Mutating an antibody Fv against a glutaredoxin family protein

A binder for this site had to cover a hydrophobic patch while accommodating the charges around it. The target was a glutaredoxin family protein from Gammaproteobacteria, whose helices presented a tryptophan and several leucines among glutamates and an arginine. Covering nonpolar side chains is generally favorable, but stripping water from their charged neighbors is costly unless they gain polar partners. All structures and binding outcomes described here were computed, and none was measured.

Target sequence: MTREREPSMTTRLIVYERLGCHLCEDMVATLAEWREELDIAIERVDVDRSKELAQRYGLRVPVLVCGDREICHFFLDLEALREVLNESESRKR

Starting Fv: VH: EVQLQQSGAELVKPGASVKLSCKASGYTSDIAFMHWVKQRPGRGLEWIGRIFLFRGKTKYNEKFKSKATLTVDKPSSTAYMQLSSLTSEDSAVYYCARAERFGKRVSIYWGQGTTLTVSS VL: QAVVTQESALTTSPGETVTLTCRSSTGAVTDDHYPNWVQEKPDHLFTGLIGGTSNRLPGVPARFSGSLIGNKAALTITGAQTEDEAIYFCALDYKGKTVFGGGTKLTVL

Predicted complex (target, then binder):
């Protein structure tokens, strides 16, 4: 049994995407490679599953979101992600 | 462009400790690793460990786990490696290398190396 | 413990194409190993060439290319030049831990 660290709340991120979007695959692949180090969980949501999502996000995929906050779209913005992760870590106190 | 400047050559006695530094500039994010590598003549390159610059989490080669300690000072953009209980086997050139991942692609930048000589 | 194996030495001539290989003792080399290639020139000058299978790093001449061939990572120099005489190391990642190959000494005559 290990007690190497206290359980921490994983930061939940959503990637709004569309089938056939290579920019979407690039963003998800990059996030996946950092998953352990950033302690993030990535949910992929196909915008075409609803008219509302397609209208809101469809021309801007991929869109990376945490809660109600858009972090970036089209290309992963590591500095913007870093800032969101800093805010999440502070709130875990 | 990313540049790494390592501290100068060290001459130390057996049993001592030394702290080597690697100062980074020209990067845009600390979501990156700093690796440390040992090179001795005829022995090739040995990976010592890495530190995640954003959060300070480390991974070590088991061979070096009791020898090396990696830290980072974010305000100065400087990574450190402390080597303890020095012996002649620790005489080597030590490199820092910064790795930035973008999917399966990695940008890697090497420091110029620091020569450590452990001698009586 | 994984072992990464490279040719110890290769000789080529200016203008020739030469391929260096990088083998993992654990099986096929994949993109998940982040195969990377670094060049060591005299006076301990290390320059990254390829970071992640085929990704040529900025400023690296186009004659350098990376690939996966026959379960190995490969570095190909198309049209070798005399300044390419160097030692080339590959490195593979295993769940966050890096293993270097022994290095290939390339001689260009």
């Amino acid at each position: 049994m290990t007690r190497e660290r206290e359980p921490s709340m994983t930061t939940r991120l959503i990637v709004y995407e569309r089938l056939g979007c290579h920019l979407c695959e690039d963003m998800v692949a990059t996030l996946a490679e950092w998953r352990e180090e950033l302690d993030i969980a990535i949910e992929r949501v196909d915008v075409d599953r609803s008219k509302e999502l397609a209208q809101r996000y469809g021309l801007r995929v991929p869109v990376l979101v945490c809660g109600d906050r858009e972090i970036c779209h089209f290309f992963l913005d590591l500095e913007a992600l870093r800032e969101v992760l800093n805010e999440s870590e502070s709130r875990k106190r | 462009e990313v540049q790494l400047q390592q501290s100068g050559a060290e001459l130390v006695k057996p049993g001592a400790s030394v702290k080597l530094s690697c100062k980074a500039s020209g990067y845009t994010s600390d979501i990156a690793f700093m690796h440390w590598v040992k090179q001795r003549p005829g022995r090739g390159l040995e990976w010592i460990g890495r530190i995640f610059l954003f959060r300070g989490k480390t991974k070590y080669n088991e061979k070096f786990k009791s020898k090396a300690t990696l830290t980072v000072d974010k305000p100065s953009s400087t990574a450190y490696m402390q080597l303890s209980s020095l012996t002649s086997e620790d005489s080597a050139v030590y490199y820092c290398a910064r790795a930035e991942r973008f999917g399966k692609r990695v940008s890697i930048y090497w420091g110029q190396g620091t020569t450590l000589t452990v001698s009586s | 413990q994984a072992v990464v194996t490279q040719e110890s030495a290769l000789t080529t001539s200016p203008g020739e194409t030469v391929t260096l290989t990088c083998r993992s003792s654990t099986g096929a080399v994949t993109d998940d190993h982040y195969p990377n290639w670094v060049q060591e020139k005299p006076d301990h000058l290390f320059t990254g060439l390829i970071g992640g299978t085929s990704n040529r790093l900025p400023g690296v001449p186009a004659r350098f290319s990376g690939s996966l061939i026959g379960n190995k990572a490969a570095l190909t120099i198309t049209g070798a030049q005399t300044e390419d005489e160097a030692i080339y190391f590959c490195a593979l990642d295993y769940k966050g831990k890096t293993v270097f190959g022994g290095g290939t000494k390339l001689t260009v005559l």

Numbering runs sequentially along each chain, rather than by an antibody scheme. In the starting model, heavy-chain I31, F33, F52 and F54 gathered around target W34 and L38, while heavy-chain R101 and F102 lay against target W34 and L78, respectively. Heavy-chain D30, R50 and R55 formed salt bridges with target R82, E37 and E89, in that order, and light-chain Y34 hydrogen-bonded to target E33. Each candidate was made from, and compared with, the best design so far, called the working design.

1. Heavy-chain A32->P was predicted to reduce binding sharply. The alanine in CDR-H1 had only grazed target W34, yet the mutant could not be placed reliably on the target. Proline restricts the backbone and removes an amide hydrogen, so it may have distorted the loop between heavy-chain I31 and F33. The starting Fv remained the working design.

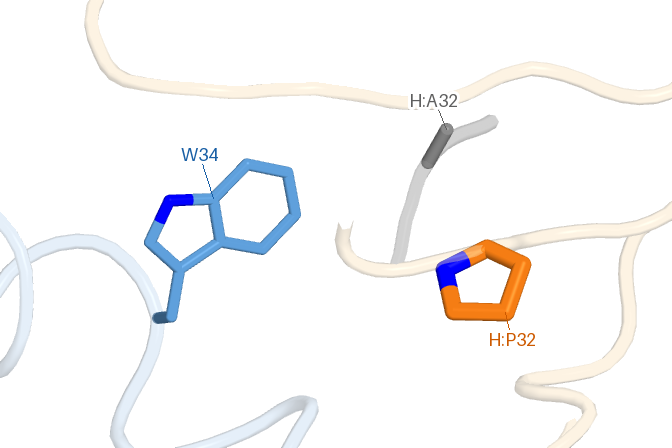
Heavy-chain A32->P beside target W34, with the old side chain in gray, the new one in orange and the target in blue. Each close-up shows one of several predicted models, with close polar atoms joined by dashes; the text goes by what most predictions agree on, which may be fewer bonds.

2. With heavy-chain R55->H / light-chain Y34->T in the binder, predicted affinity fell steeply. The arginine had rested on target L38, hydrogen-bonded to its backbone and paired with target E89, while the tyrosine had reached target E33. Both replacements were shorter, and histidine is mostly uncharged, so those links were plausibly lost. No dependable binding geometry emerged to confirm this, and the pair was discarded.

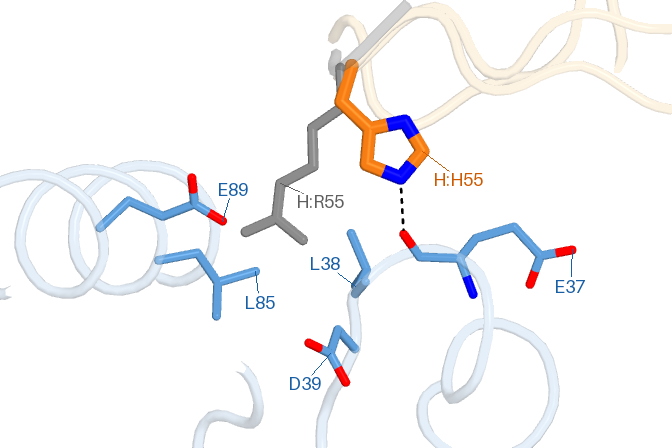
Heavy-chain R55->H near target L38, L85 and E89.

3. Evaluating light-chain Y34->H suggested essentially unchanged binding in the model. Histidine kept the hydrogen bond to target E33, and heavy-chain R101 gained a salt bridge to the same glutamate. Another ring able to donate a hydrogen bond apparently served about as well in this part of CDR-L1. With no clear gain, the working design kept its tyrosine.

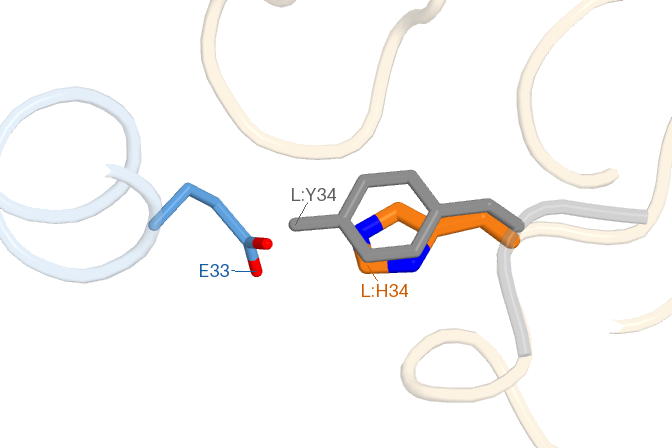
Light-chain Y34->H beside target E33.

4. The computed effect of heavy-chain E100->Y was a large improvement in binding. Neither side chain at this CDR-H3 position made lasting contact with the target. Elsewhere, heavy-chain F102 gained contact with target T30, and heavy-chain I31 lost contact with target L78. These shifts hardly explained so large a gain. The tyrosine may have supported a useful loop shape, or removing a negative charge may have suited the acidic site. This candidate became the working design.

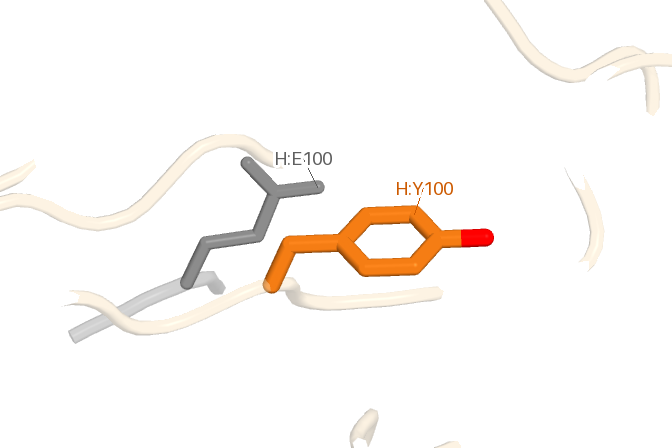
Heavy-chain E100->Y, with no target residue near enough to be drawn.

5. When heavy-chain R101->H / light-chain Y34->L went into the binder, expected affinity dropped greatly. In the working design, the arginine lay against target W34 and hydrogen-bonded to the backbone of target E33. Histidine stayed against W34 and bonded to it through its own backbone instead. The leucine could not replace the tyrosine's bond to E33, and heavy-chain F102 left target T30. Depriving E33 of polar partners was a plausible cost, though this candidate could not separate the two mutations. It was set aside.

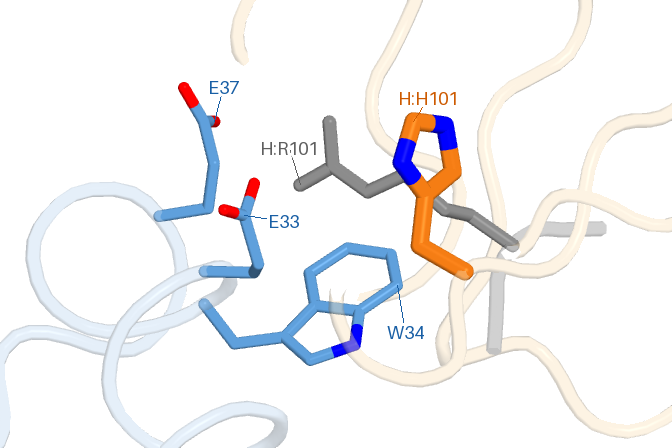
Heavy-chain R101->H with target E33, W34 and E37.

6. Modelling heavy-chain S107->G pointed to much poorer binding. Neither residue engaged the target steadily, but heavy-chain F102, in the same CDR-H3 loop, lost its contact with target L78. Glycine gives a backbone more freedom and may have loosened the loop that positioned this ring. The serine was retained.

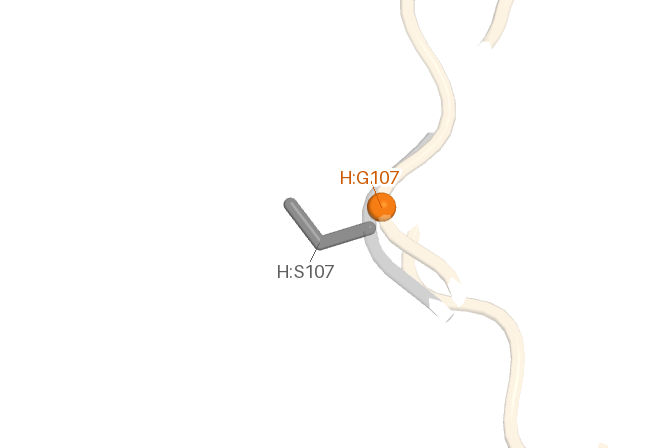
Heavy-chain S107->G, with no target residue close enough to show.

7. Heavy-chain I31->V / R101->D was predicted to weaken binding severely. Valine preserved the isoleucine's contacts with target W34 and R82. Aspartate lost the bond to the backbone of target E33 and only brushed target W34 and L78, while heavy-chain F102 and K104 came away from target T30 and E33, respectively. A short, negative side chain beside glutamates seemed the likelier problem, although neither mutation was tested alone. Neither was kept.

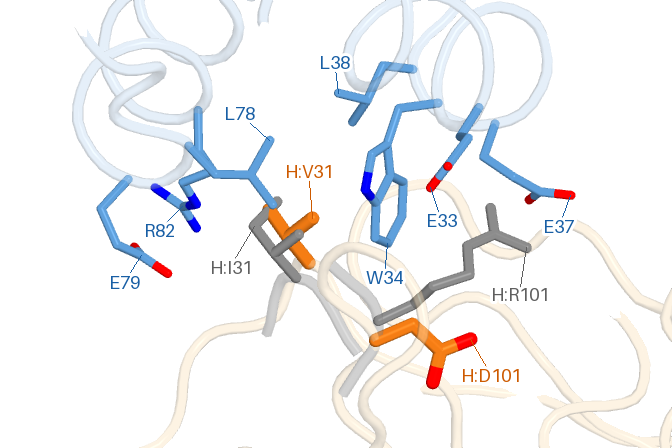
Heavy-chain I31->V / R101->D among target E33, W34, L78 and R82.

8. Putting heavy-chain F52->Y / R55->S into CDR-H2 lowered modelled affinity drastically. The phenylalanine had nestled against target W34, E37 and L38, and the arginine had linked target L38 and E89 to the loop. The mutant gave no trustworthy complex, so its contacts were unknown. An added hydroxyl may have fitted poorly, and serine lacked the arginine's reach and charge. The working design stood.

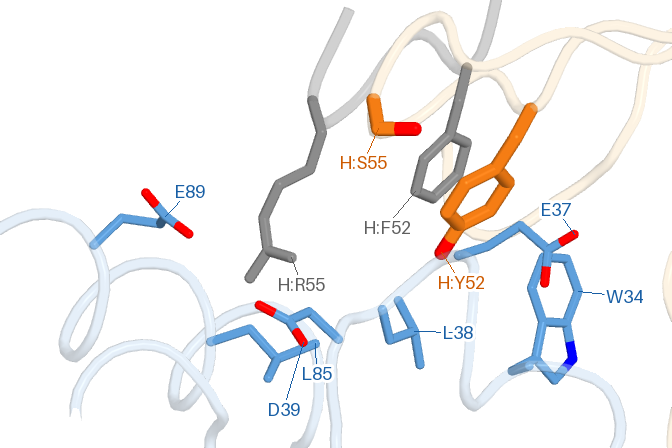
Heavy-chain F52->Y / R55->S near target W34, E37, L38 and E89.

9. The calculation for heavy-chain I31->F indicated far weaker binding. The ring kept the contacts with target W34 and R82 and extended to target L38 and L78. However, heavy-chain S29 lost a hydrogen bond to target E79, and heavy-chain R101 no longer lay against W34. The larger side chain may have gained hydrophobic contact by crowding its neighbors. The candidate was not adopted.

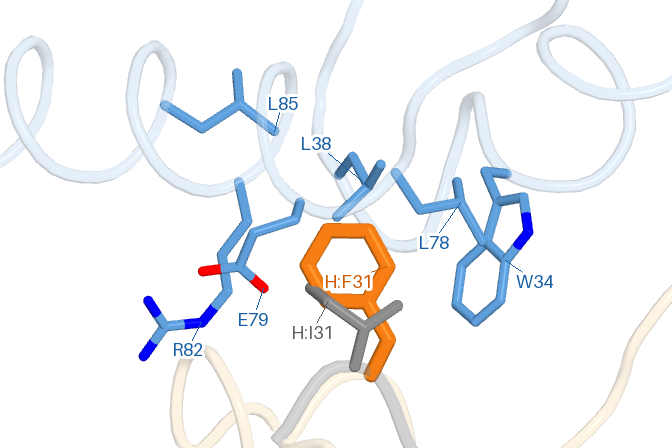
Heavy-chain I31->F among target W34, L38, L78 and R82.

10. The expected effect of heavy-chain I31->S / K59->H was a major loss of binding. The isoleucine had touched target W34 and R82, and the CDR-H2 lysine had formed a salt bridge with target E36. The mutant's placement was too uncertain to read, but it plausibly gave up both nonpolar surface and a useful charge. Both mutations were dropped.

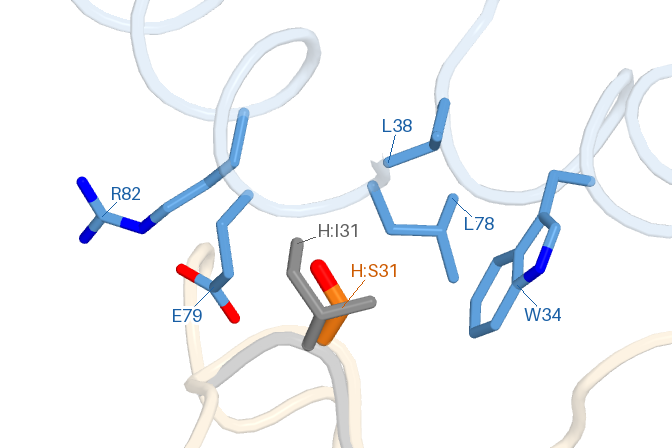
Heavy-chain I31->S, overlaid on the earlier design's pose, near target W34, L38 and R82.

11. With heavy-chain D30->I / light-chain Y34->M, computed affinity fell a long way. Isoleucine rested against target R82 but could not reproduce the aspartate's salt bridge, and methionine made no stable contact in place of the bond to target E33. Heavy-chain S29 also lost its bond to target E79, and heavy-chain R101 its packing against target W34. Heavy-chain K74 no longer sat near the like charge of R82, but that relief apparently could not offset the lost interactions. The working design was unchanged.

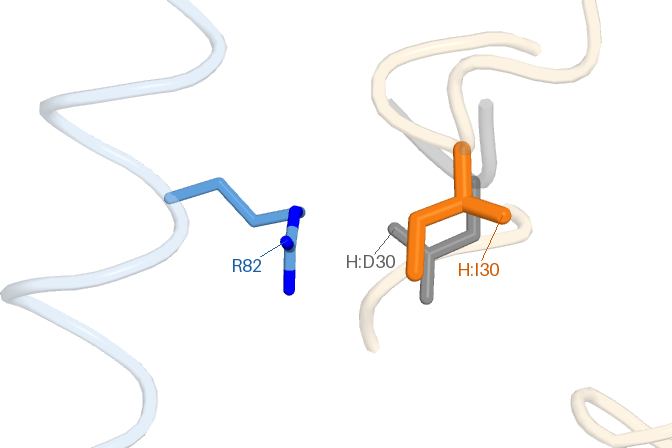
Heavy-chain D30->I beside target R82.

12. Assessing heavy-chain R101->K / F102->L gave a prediction of poorer binding. Lysine stayed against target W34 but lacked the arginine's bond to the backbone of target E33. Leucine reached only target L78, whereas the phenylalanine had also covered target T30 and L76. Keeping the charge and the hydrophobicity was seemingly not enough without the original shapes, and the pair was rejected.

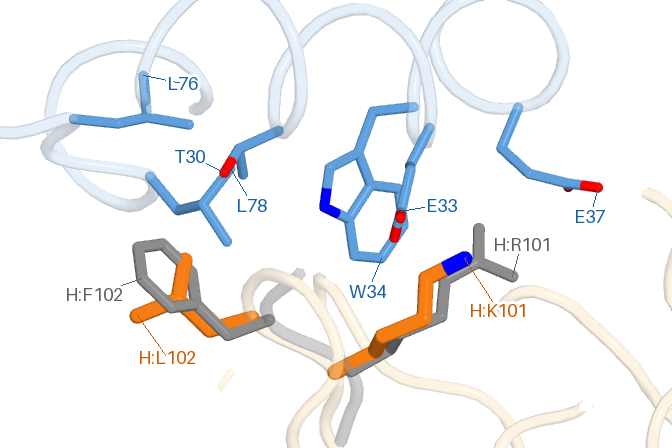
Heavy-chain R101->K / F102->L with target T30, E33, W34, L76 and L78.

13. Heavy-chain R55->L / light-chain Y34->L reduced predicted binding. The heavy-chain leucine settled against target L38 and L85, giving up the arginine's hydrogen bond and salt bridge, while the light-chain leucine lost hold of target E33. The binder shifted, bringing heavy-chain I31 and F54 onto target L78 and letting the F54 backbone bond to target R82. In exchange, heavy-chain S29, I31 and R50 lost their respective links to target E79, R82 and E37. The new nonpolar contacts may have compensated only in part, and the candidate was not kept.

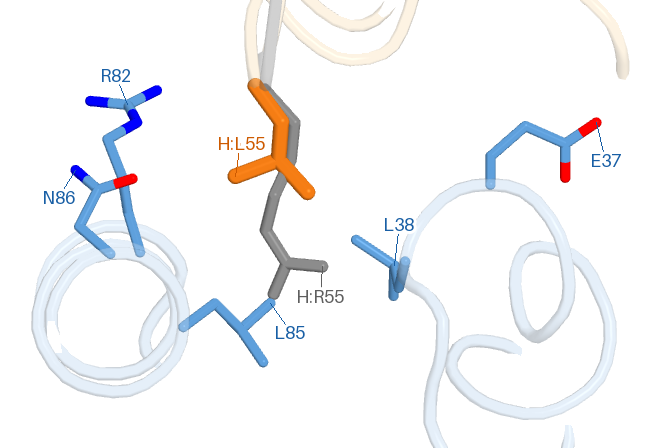
Heavy-chain R55->L near target L38 and L85, with the old binder overlaid on the new pose.

14. When heavy-chain R101->H was introduced alone, modelled affinity fell sharply. As in candidate 5, histidine lay against target W34 and bonded to it through its backbone, while the bond to the backbone of target E33 disappeared. Heavy-chain D30 gained packing against target R82, but heavy-chain S29 lost its bond to target E79. The histidine was thus costly in this setting even with light-chain Y34 intact, and the working design stayed as it was.

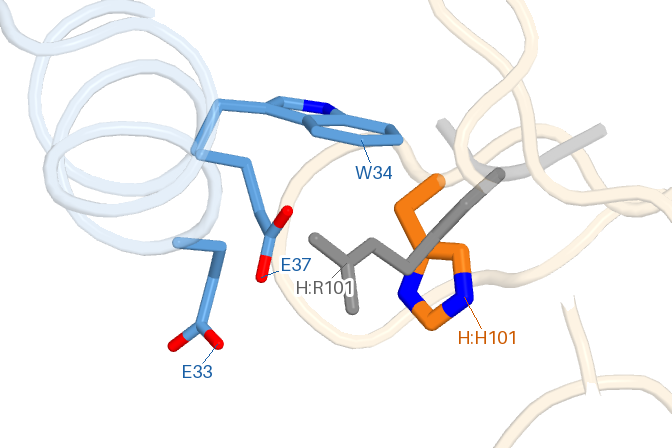
Heavy-chain R101->H beside target E33, W34 and E37.

15. Modelling heavy-chain F33->I / F52->I suggested far poorer binding. Both rings had lain against target W34 and E37, with F52 also reaching target L38. No credible arrangement was found for the mutant. Smaller, branched side chains probably could not reproduce the broad aromatic faces, although the share of each mutation was unknown. Both phenylalanines stayed.

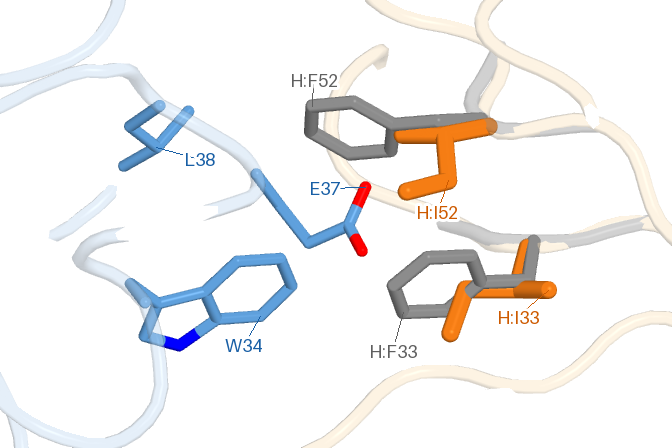
Heavy-chain F33->I / F52->I, overlaid on the earlier design's pose, with target W34, E37 and L38.

16. Heavy-chain I31->F / R101->H was predicted to improve binding. Where isoleucine had touched target W34 and R82, phenylalanine also reached target L38, L78, L81 and L85. Histidine packed against target E33, replacing the arginine's hydrogen bond there and its contact with W34. Heavy-chain R50 gained a salt bridge to E33, heavy-chain R55 bonded to the backbone of L85, and heavy-chain K57 met target E37. Heavy-chain S29, F54 and F102 lost their respective contacts with target E79, N86 and T30. Each mutation alone had been strongly unfavorable, in candidates 9 and 14, so the gain belonged to the pair. Perhaps the smaller residue at 101 made room for the ring at 31 to settle deeper among the leucines. This candidate became the working design.

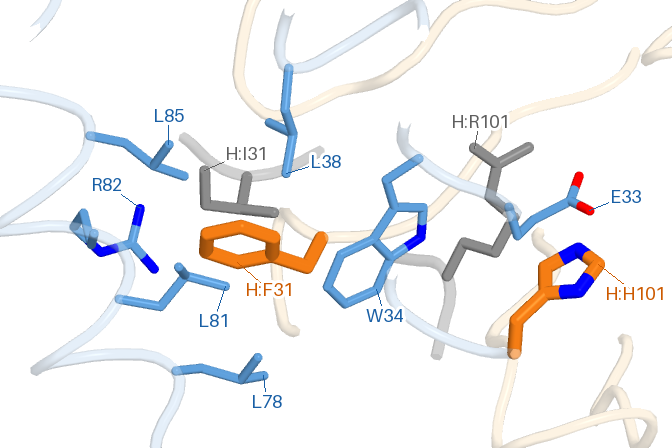
Heavy-chain I31->F / R101->H among target E33, W34, L38, L78, L81, R82 and L85.

The best design overall was candidate 16, which carried heavy-chain I31->F / E100->Y / R101->H. Its interface was modelled with confidence, and it was predicted to bind far better than the starting Fv.

Final Fv: VH: EVQLQQSGAELVKPGASVKLSCKASGYTSDFAFMHWVKQRPGRGLEWIGRIFLFRGKTKYNEKFKSKATLTVDKPSSTAYMQLSSLTSEDSAVYYCARAYHFGKRVSIYWGQGTTLTVSS VL: QAVVTQESALTTSPGETVTLTCRSSTGAVTDDHYPNWVQEKPDHLFTGLIGGTSNRLPGVPARFSGSLIGNKAALTITGAQTEDEAIYFCALDYKGKTVFGGGTKLTVL

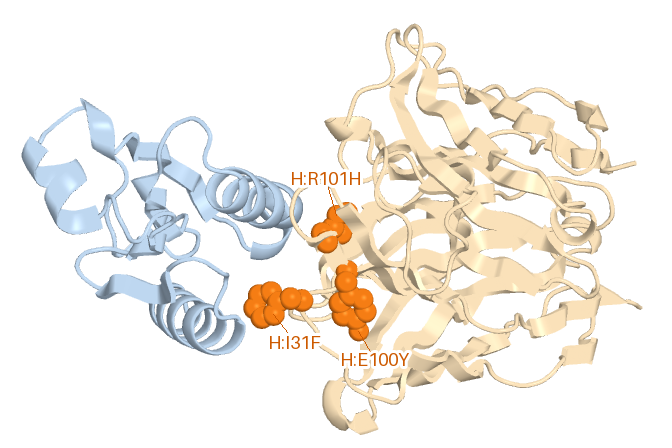
The whole final complex, with the target in pale blue, the binder in pale orange and the side chains that differ from the start as orange spheres.

Against this target, the predictions favored an aromatic core, with heavy-chain F31, F33, F52 and F54 covering target W34 and the neighboring leucines. Heavy-chain positions 31 and 101 had to be chosen together, since phenylalanine helped only alongside histidine. Behind the interface, the predictions preferred tyrosine to glutamate at heavy-chain 100, and serine to glycine at heavy-chain 107.

Around that core, the favored design matched the target's charges. Heavy-chain D30 faced target R82, and heavy-chain R50 paired with target E33 and E37. Heavy-chain R55, K59 and R105 met target E89, E36 and D26, respectively. Light-chain position 34 fared best with a hydrogen-bond donor for target E33, either tyrosine or histidine. The predictions argued against proline at heavy-chain 32. On the less direct evidence of paired mutations, they also argued against replacing the core rings with aliphatic side chains, placing an acid at heavy-chain 101, or trading the polar partners at the rim for shorter or hydrophobic residues.